Researcher: The target is acylphosphatase, with this sequence: MRHFDIQVYGRVQGVGFRFAARKEARKLGLRGWVSNEMDGSVRAAVEGPEDRCYAFIRWCRQGPGYSWVERIEIGEASCRGLGVFSIR

The starting antibody Fv, its heavy (H:) and light (L:) chains each numbered sequentially, is: VH: EVQLVESGGGLVQPGGSLRLSCAASGFTFSISYLHWVRQAPGKGLEWVAYILDDGSGQSYADSVKGRFTISADTSKNTAYLQMNSLRAEDTAVYYCAREAVIQTYGRLTVLLNAMGYWGQGTLVTVSS VL: DIQMTQSPSSLSASVGDRVTITCRASQSNGFFLAWYQQKPGKAPKLLIYSAKYLASGVPSRFSGSRSGTDFTLTISSLQPEDFATYYCQQGYGDTYTFGQGTKVEIK

Predicted structure:
């Protein structure tokens, strides 16, 4: 069980990113959340098996079809017991 | 310091096979792509393939699909390029390259689609 | 796949000159673009990422810009160490493409 904080920069808001991220995270069985940030980025937190967390991060690199991902920031932290993956 | 060292180049006949290695060191956490890029003598750069560090995803240029296979061994921190059915036009210096990564205060930033680290290259010559 | 058309293929310039190199993407706006410098017998070196940001350790005389599908690398005052071949590169989705290169030679 691992916990990753993720921040995705680029053209990532207003392109369905959060809805697509929730669908992908739930498909992967991950707990956590995704949120739009005031700086135009998307933040997410994921908890689950390492391979599933990496798959989600890889998905974030591509984003949904109208997104343009410029860079991604990743940090690891202790598990917090996050709930069912939700949009905030 | 990130360091990439290619090996396995050499002379091979058309139709033959060769396996290149790229040994990587000097990074701690990675969700980055490792690329192979080739350069024929006197010519420009041509992207060949990428793989994610964990081996979970890869892509190939059309010119090599079906003939080349990229793989990774995360326990050895090494990527491989298996080249089969080699042709004269595959003659080139082969570089491995990795996306640039900035690490600050336990945070990792991957600069997507920008190859910030390069090896020195290994020469592959396909000739009778 | 996206094609990158780089121009000019070569140019001659003197130390101190302002040099401009362009790349045009064959389709759609807003894709990543990187610029590389390569000297003979050496691996390429990243100069610019995301069209406009300097890579670590790159002198401020280098700059990049974007207008739609047109991308520009500018060297504001050419130095002796800048004589090299320059490549643009895009990456989007699963594929990567380099421009044909621009050789910058001493006049």
């Amino acid at each position: 069980m691992r916990h990753f904080d993720i921040q995705v920069y680029g053209r990532v808001q207003g392109v369905g990113f959060r809805f697509a991220a929730r669908k992908e995270a739930r498909k992967l069985g991950l707990r956590g959340w995704v949120s739009n940030e005031m700086d135009g980025s998307v933040r997410a937190a994921v908890e689950g098996p390492e391979d599933r967390c990496y798959a989600f991060i890889r998905w974030c690199r591509q984003g949904p079809g109208y997104s343009w991902v410029e860079r991604i920031e990743i940090g690891e932290a202790s598990c917090r017991g996050l709930g069912v993956f939700s949009i905030r | 310091e990130v360091q990439l060292v290619e090996s396995g180049g050499g002379l091979v006949q058309p139709g033959g096979s060769l396996r290149l290695s790229c040994a990587a060191s000097g990074f701690t956490f990675s969700i980055s792509y490792l690329h192979w890029v080739r350069q024929a003598p006197g010519k420009g750069l041509e992207w060949v393939a990428y793989i994610l560090d964990d081996g979970s995803g890869q892509s190939y240029a059309d010119s090599v699909k079906g003939r080349f296979t990229i793989s990774a061994d995360t326990s050895k921190n090494t990527a491989y390029l298996q080249m089969n059915s080699l042709r004269a036009e595959d003659t080139a210096v082969y570089y491995c390259a990795r996306e640039a990564v900035i690490q600050t205060y336990g945070r990792l930033t991957v600069l997507l689609n920008a190859m910030g680290y390069w090896g020195q290259g290994t020469l592959v010559t396909v000739s009778s | 796949d996206i094609q990158m058309t780089q121009s000019p293929s070569s140019l001659s310039a003197s130390v101190g000159d302002r040099v401009t190199i362009t790349c045009r993407a064959s389709q759609s706006n807003g894709f990543f673009l990187a610029w590389y410098q390569q000297k003979p017998g050496k691996a390429p070196k990243l100069l610019i990422y995301s069209a406009k940001y300097l890579a670590s350790g790159v002198p401020s005389r280098f700059s990049g810009s974007r207008s739609g599908t047109d991308f520009t690398l500018t060297i504001s005052s050419l130095q002796p160490e800048d004589f090299a071949t320059y490549y643009c590169q895009q990456g989007y989705g699963d594929t990567y493409t380099f421009g044909q290169g621009t050789k910058v030679e001493i006049k």

Modeller: Every structure and binding outcome here is predicted, not measured.

Researcher: Is complex formation favoured or disfavoured by L:Tyr92→Phe, in CDR-L3?

Modeller: Neither, by prediction, so the starting design remains the reference, our best so far. The tyrosine packs against target Trp68, while phenylalanine only grazes it. Removing the hydroxyl and loosening this aromatic contact appears to cost little.

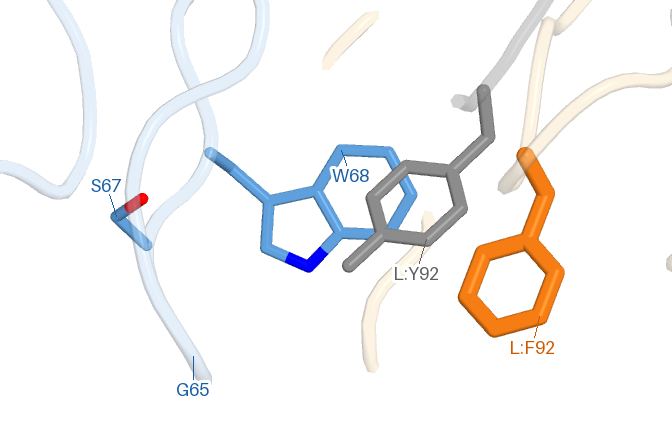
L:Tyr92→Phe near target Trp68, with the old side chain gray, the new one orange and target residues blue. Only one of the repeated predictions is pictured each time, with dashes for its possible hydrogen bonds; the discussion ignores those that don't recur across predictions.

Researcher: Does a mutant with H:Tyr33→Asp, H:Leu52→Gln and L:Phe32→Ile lose or gain affinity against the reference?

Modeller: Predicted affinity is about the same, and the reference stays. In CDR-H1, aspartate trades the tyrosine's packing on target Arg61 for salt bridges to Arg58 and Arg61, both on a helix. H:Gln52 lies against Arg58 as leucine does. The smaller L:Ile32 keeps target Trp68 but loses Val69 and Glu70, and two neighbouring packing contacts also go. Better charge pairing may be offset by poorer packing.

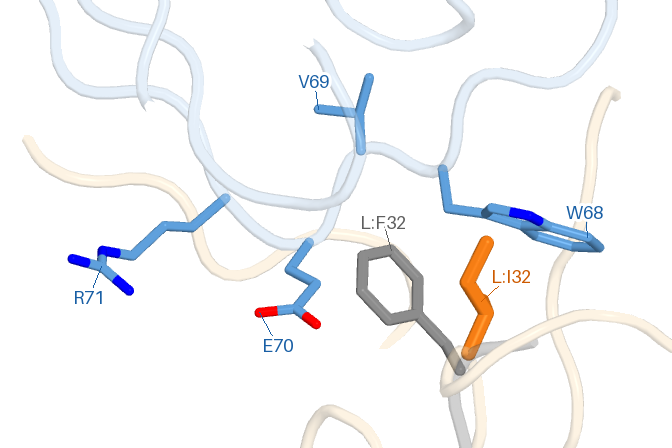
L:Phe32→Ile with target Trp68, Val69, Glu70 and Arg71.

Researcher: Should I expect H:Gly106→Arg, in CDR-H3, to leave binding intact or change it?

Modeller: Expect it intact, with the reference unchanged. Glycine skims target Ile74 and Gly75. Arginine also brushes Glu76 but forms no salt bridge, so its charge seems to go unused. Elsewhere, L:Phe32 slips off target Glu70.

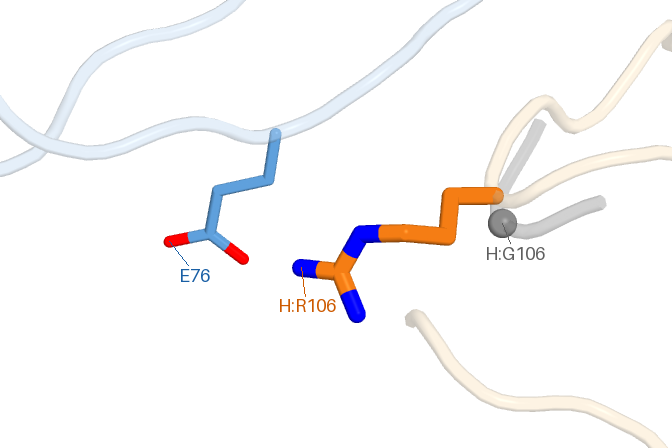
H:Gly106→Arg with target Glu76.

Researcher: Do H:Arg107→Gly and L:Tyr53→Phe together favour or disfavour the complex?

Modeller: They strongly disfavour it in the prediction, and neither is kept. In the reference, H:Arg107 forms a salt bridge with target Glu73, whereas L:Tyr53 hardly reaches Glu70. The mutant has no reliable bound arrangement to inspect. Losing the bridge and loosening CDR-H3 with glycine is the likelier cause, though the mutations are not separated.

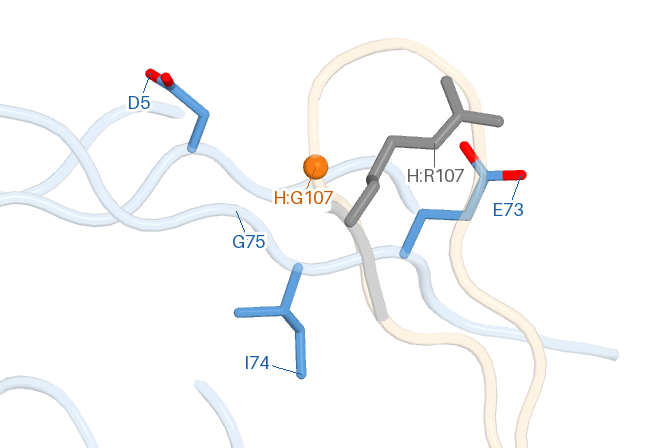
H:Arg107→Gly, laid onto the reference pose, with target Glu73, Ile74 and Gly75.

Researcher: Is affinity lost or gained with L:Phe31→Pro, in CDR-L1?

Modeller: Predicted affinity is gained, and this mutant becomes the reference. Phenylalanine has no consistent target contact, but proline packs on Trp68. Proline rings sit well against aromatic faces, and this one may also steady the loop. The gain comes despite L:Phe32 losing target Glu70 and H:Arg107 approaching the like-charged target Arg43.

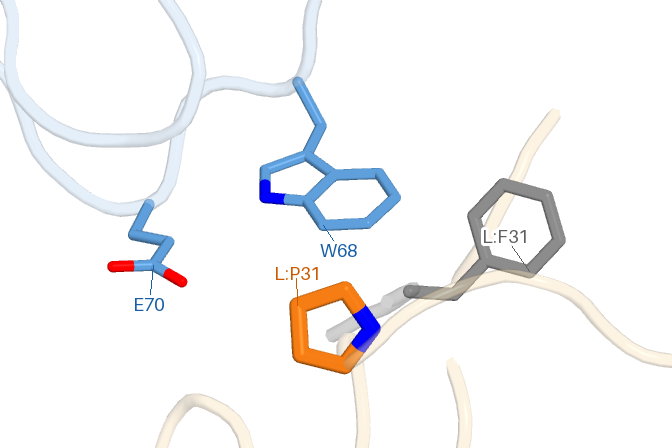
L:Phe31→Pro with target Trp68 and Glu70.

Researcher: Would H:Thr109→Leu with H:Val110→Ala preserve binding or change it?

Modeller: Expect a large change for the worse, so both are dropped. Here CDR-H3 runs alongside a target strand: H:Thr109 rests on Arg71 and Glu73, while H:Val110 packs on Ile72 and pairs with its backbone. The mutant cannot be placed with confidence. Both original residues are beta-branched and suit an extended backbone, so replacing both may undermine the pairing.

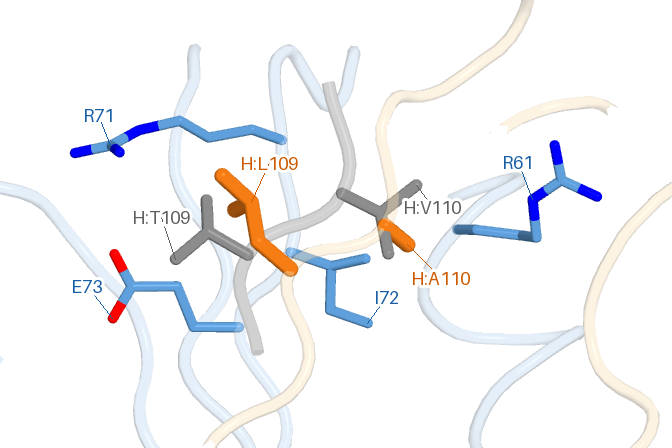
H:Thr109→Leu and H:Val110→Ala with target Arg71, Ile72 and Glu73.

Researcher: Is the complex favoured or disfavoured by H:Val110→Ile alone?

Modeller: Predicted formation is unaffected, and valine stays. Isoleucine, also beta-branched, keeps the backbone hydrogen bond to target Ile72 but loses the packing there. That suggests the backbone pairing matters more than the side-chain contact.

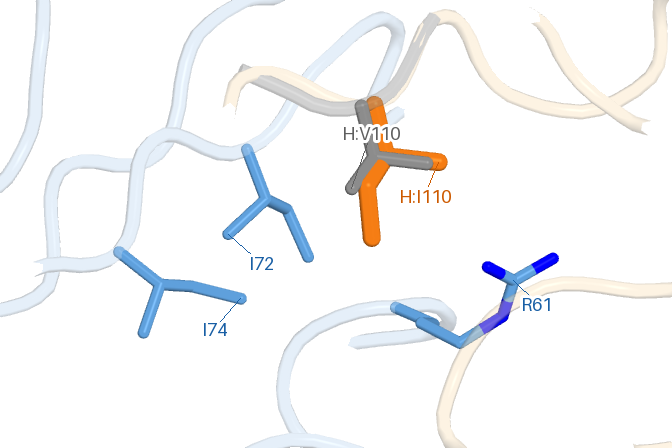
H:Val110→Ile with target Arg61, Ile72 and Ile74.

Researcher: Does affinity rise or fall with H:Phe29→Met, H:Glu99→Trp and L:Ser50→Gly?

Modeller: Predicted affinity falls sharply, and the reference stands. There, H:Phe29 sits against target Phe4, Tyr54 and Ile74, H:Glu99 makes a salt bridge to Arg61, and L:Ser50 touches Glu70. No dependable pose emerges for the mutant. Putting a bulky, neutral ring in place of Arg61's charge partner is a plausible cause, but any of the three could contribute.

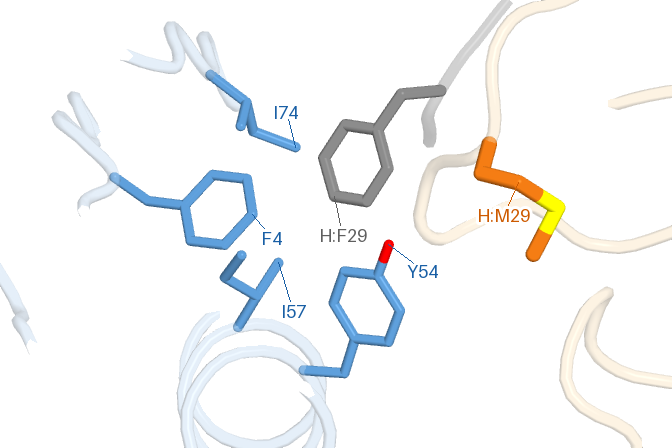
H:Phe29→Met, overlaid on the reference pose, with target Phe4, Tyr54 and Ile74.

Researcher: Should H:Phe29→Leu with H:Ile31→Val leave binding as it is?

Modeller: Yes, predicted binding is about level, and neither is adopted here. Leucine gives up the phenylalanine's hydrophobic contacts. Valine keeps the backbone hydrogen bond to target Arg61 and the packing on Ile57, exchanging Arg58 for Tyr54. Meanwhile H:Ser30 meets Tyr54, H:Leu52 meets Arg58, and H:Arg107 leaves target Arg43, which may compensate.

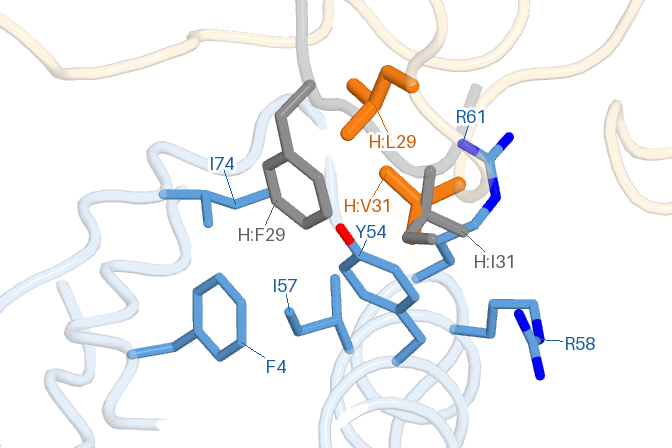
H:Phe29→Leu and H:Ile31→Val with target Phe4, Tyr54, Ile57 and Arg58.

Researcher: Is complex formation favoured or disfavoured by H:Ser30→Pro with H:Leu111→Ile?

Modeller: It is strongly favoured in the prediction, making this the new reference. Serine has no steady partner, whereas proline packs on target Tyr54. Isoleucine lies against target Arg71 just as leucine does, and H:Arg107 no longer sits near Arg43. Proline may stiffen CDR-H1, and beta-branching may suit the extended CDR-H3, but the credit cannot be divided.

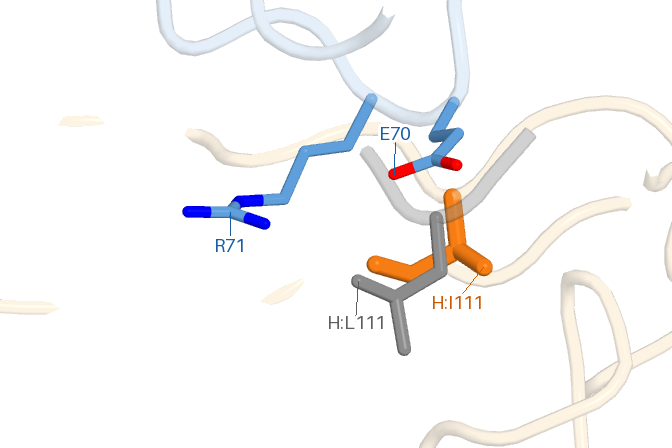
H:Leu111→Ile with target Glu70 and Arg71.

Researcher: Does the H:Leu112→Gln mutant lose or gain affinity?

Modeller: It loses a great deal of predicted affinity, so leucine stays. Leucine nestles between helix and strand, against target Arg61 and Val69 through Ile72. Glutamine keeps the backbone pairing with Glu70 and adds hydrogen bonds to Arg61 and Val69, but stops packing on Val69, Arg71 and Ile72. H:Val110 picks up Ile72. In this particular setting, the polar bonds apparently do not repay the cost of burying an amide.

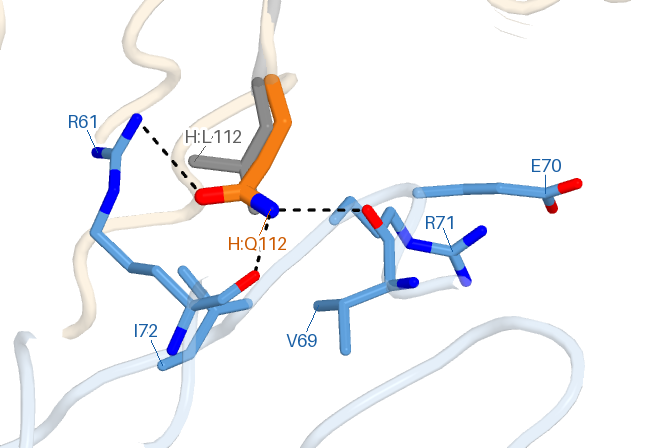
H:Leu112→Gln with target Arg61, Val69, Glu70, Arg71 and Ile72.

Researcher: If H:Leu112→Gln comes with H:Leu52→Tyr, is the reference's binding preserved or changed?

Modeller: Expect it to be much worse, and neither is kept. In CDR-H2, tyrosine extends the leucine's contact with target Arg58 to Arg61, though H:Ile31 loses Arg58. Glutamine makes the same hydrogen bonds and now retains Val69 packing, but still misses Arg71 and Ile72. The larger ring does not appear to compensate.

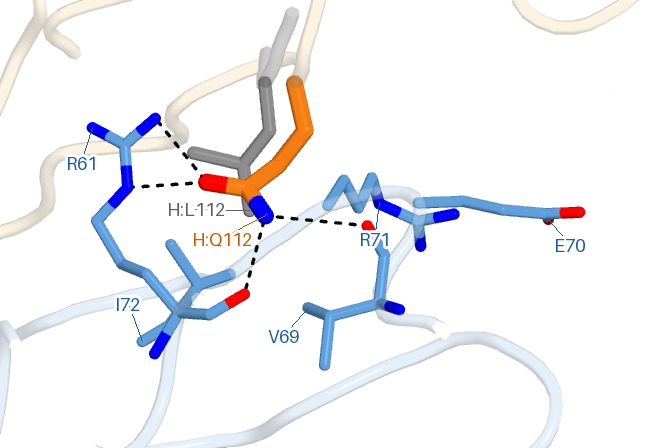
H:Leu112→Gln with target Arg61 and Val69 through Ile72.

Researcher: Do H:Ile31→Ser, H:Ser32→Ile and H:Arg107→Tyr favour or disfavour the complex?

Modeller: They heavily disfavour the modelled complex and are discarded. H:Ser31 keeps the backbone bond to target Arg61 but loses the isoleucine's packing on Ile57 and Arg58. H:Ile32 loses the serine's faint touch on Arg61. H:Tyr107 rests on target Glu73 without a charge to pair with it. The lost helix packing, the lost salt bridge or both could be responsible.

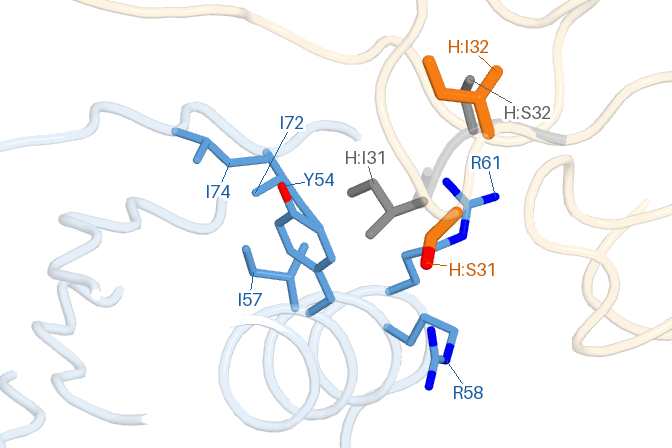
H:Ile31→Ser and H:Ser32→Ile with target Ile57, Arg58 and Arg61.

Researcher: Is affinity lost or gained with H:Arg107→Gln, H:Asn113→Glu and L:Phe32→Arg?

Modeller: Much predicted affinity is lost, and the reference holds. The mutations remove the charge pairing with target Glu73, add an acid where asparagine grazes Arg61, and replace the ring against Trp68 and Val69 with a charged chain. The mutant's pose is too uncertain to read. Replacing H:Arg107 again accompanies a large loss, which is suggestive, although it never changes alone.

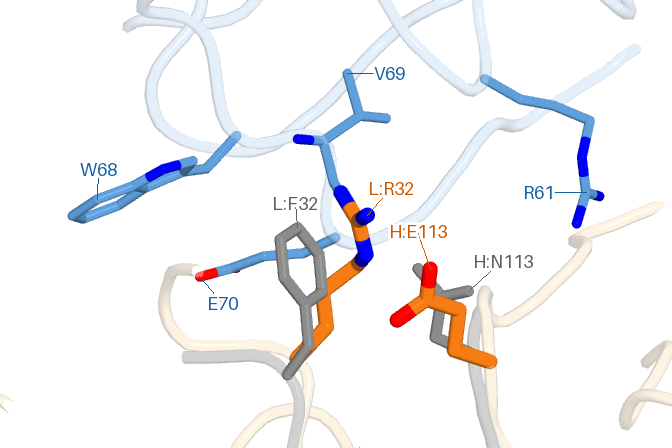
L:Phe32→Arg and H:Asn113→Glu with target Arg61, Trp68 and Val69.

Researcher: Should I expect H:Tyr33→Glu with H:Thr109→Tyr to leave binding intact or change it?

Modeller: Expect it to worsen greatly, so neither carries forward. Glutamate keeps the packing on target Arg61 and adds a salt bridge. H:Tyr109 keeps the threonine's contacts with Arg71 and Glu73 and adds a hydrogen bond to Glu73, which H:Arg107 now also packs against. Only H:Ile111's contact with Arg71 goes, so the contacts do not explain a loss this large.

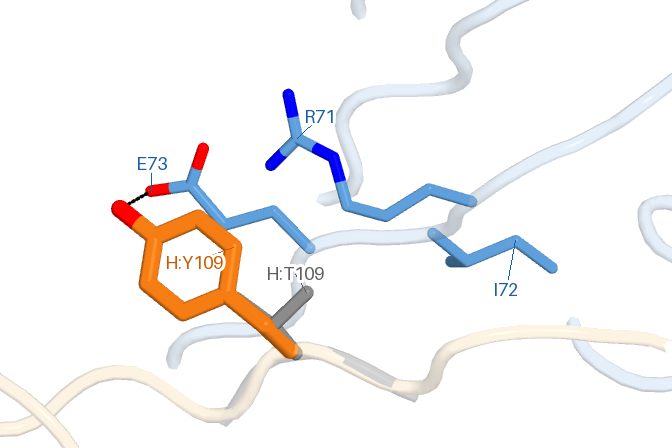
H:Thr109→Tyr with target Arg71, Ile72 and Glu73.

Researcher: Is complex formation favoured or disfavoured by H:Ile31→Val, H:Leu108→Val and H:Asn113→Gly?

Modeller: Favoured, by prediction, and all three enter the reference. H:Val31 retains the packing on target Ile57 and Arg58 and the backbone bond to Arg61. H:Val108 retains the backbone pairing with Ile74, and glycine drops the asparagine's slight touch on Arg61. H:Phe29 loses target Tyr54, and L:Ser50 loses Glu70. No new contact accounts for the gain, though valine's preference for strands might help at H:108.

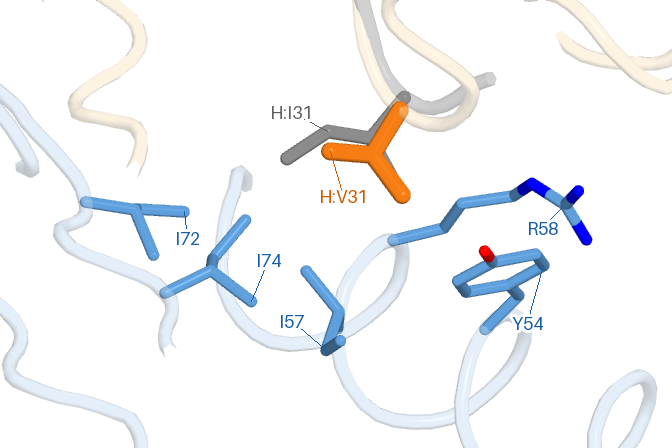
H:Ile31→Val with target Tyr54, Ile57 and Arg58.

Researcher: Does a mutant with H:Ser32→Leu, H:Tyr33→Lys and L:Gly30→His lose or gain affinity?

Modeller: It gains predicted affinity and becomes the reference. Histidine packs on target Trp68, which glycine only skims. H:Leu32 brushes Arg61 as serine does, and lysine takes over the tyrosine's packing on Arg61 despite their like charges. H:Phe29 regains target Tyr54, and L:Ser50 touches and hydrogen-bonds to Glu70, while H:Thr109 loses Glu73. The added contacts may outweigh any repulsion, but no mutation is isolated.

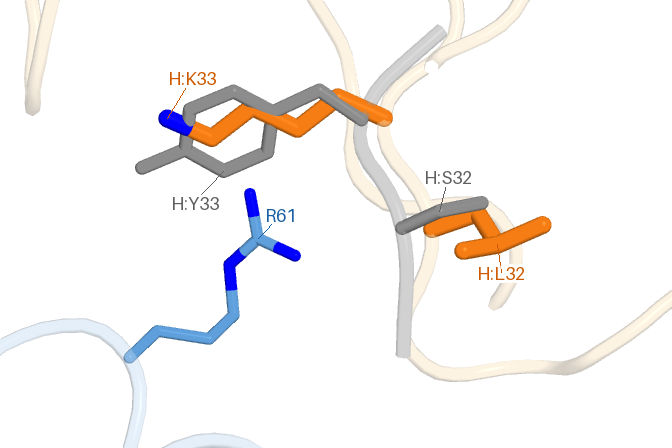
H:Tyr33→Lys and H:Ser32→Leu with target Arg61.

Researcher: Would H:Leu112→Gln, L:Phe32→Leu and L:Thr95→Pro preserve binding or change it?

Modeller: Predicted binding is preserved, and the reference stays. Glutamine again hydrogen-bonds to target Arg61 and gives up Arg71 and Ile72, with H:Val110 picking up Ile72. L:Leu32 keeps Trp68 and Glu70 but loses Val69, and neither residue at L:95 holds a target contact. H:Lys33's packing on Arg61 and L:Ser50's hydrogen bond also go. The contacts do not explain why glutamine is tolerated here; its cost seems to depend on the surrounding sequence.

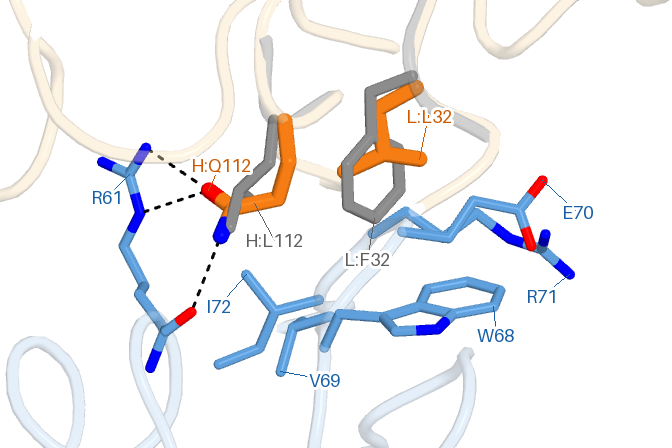
H:Leu112→Gln and L:Phe32→Leu with target Arg61 and Trp68 through Ile72.

Researcher: Which design is best overall?

Modeller: The current reference, which has a confidently modelled interface and is predicted to bind far better than the start. It carries H:Ser30→Pro, H:Ile31→Val, H:Ser32→Leu, H:Tyr33→Lys, H:Leu108→Val, H:Leu111→Ile, H:Asn113→Gly, L:Gly30→His and L:Phe31→Pro.

Its sequence is: VH: EVQLVESGGGLVQPGGSLRLSCAASGFTFPVLKLHWVRQAPGKGLEWVAYILDDGSGQSYADSVKGRFTISADTSKNTAYLQMNSLRAEDTAVYYCAREAVIQTYGRVTVILGAMGYWGQGTLVTVSS VL: DIQMTQSPSSLSASVGDRVTITCRASQSNHPFLAWYQQKPGKAPKLLIYSAKYLASGVPSRFSGSRSGTDFTLTISSLQPEDFATYYCQQGYGDTYTFGQGTKVEIK

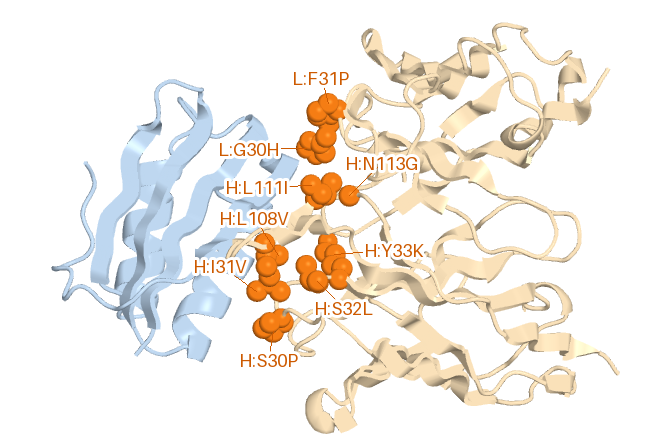
The whole final complex, with the target pale blue, the binder pale orange and side chains that differ from the start as orange spheres.

Researcher: What does this target want from a binder?

Modeller: The predictions favour an extended CDR-H3 whose backbone at H:108, H:110 and H:112 pairs with target Ile74, Ile72 and Glu70. Beta-branched residues suit H:108 through H:111, and leucine is the safer choice at H:112. They also favour keeping H:Arg107 opposite target Glu73, H:Glu99 opposite Arg61 and H:Asp54 opposite Arg58, though none is tested alone.

On the target helix, compact nonpolar residues, H:Pro30 and H:Val31, cover Tyr54, Ile57 and Arg58. Around target Trp68, the predictions favour rings: L:His30, L:Pro31, L:Phe32 and L:Tyr92, with the proline's benefit shown on its own.

They argue against removing those salt bridges, putting serine at H:31 or enlarging H:Thr109, although that evidence comes from combined mutations. Avoid counting on extra polar bonds alone: neither an acid at H:33 nor glutamine at H:112 appears in any mutant with better predicted binding.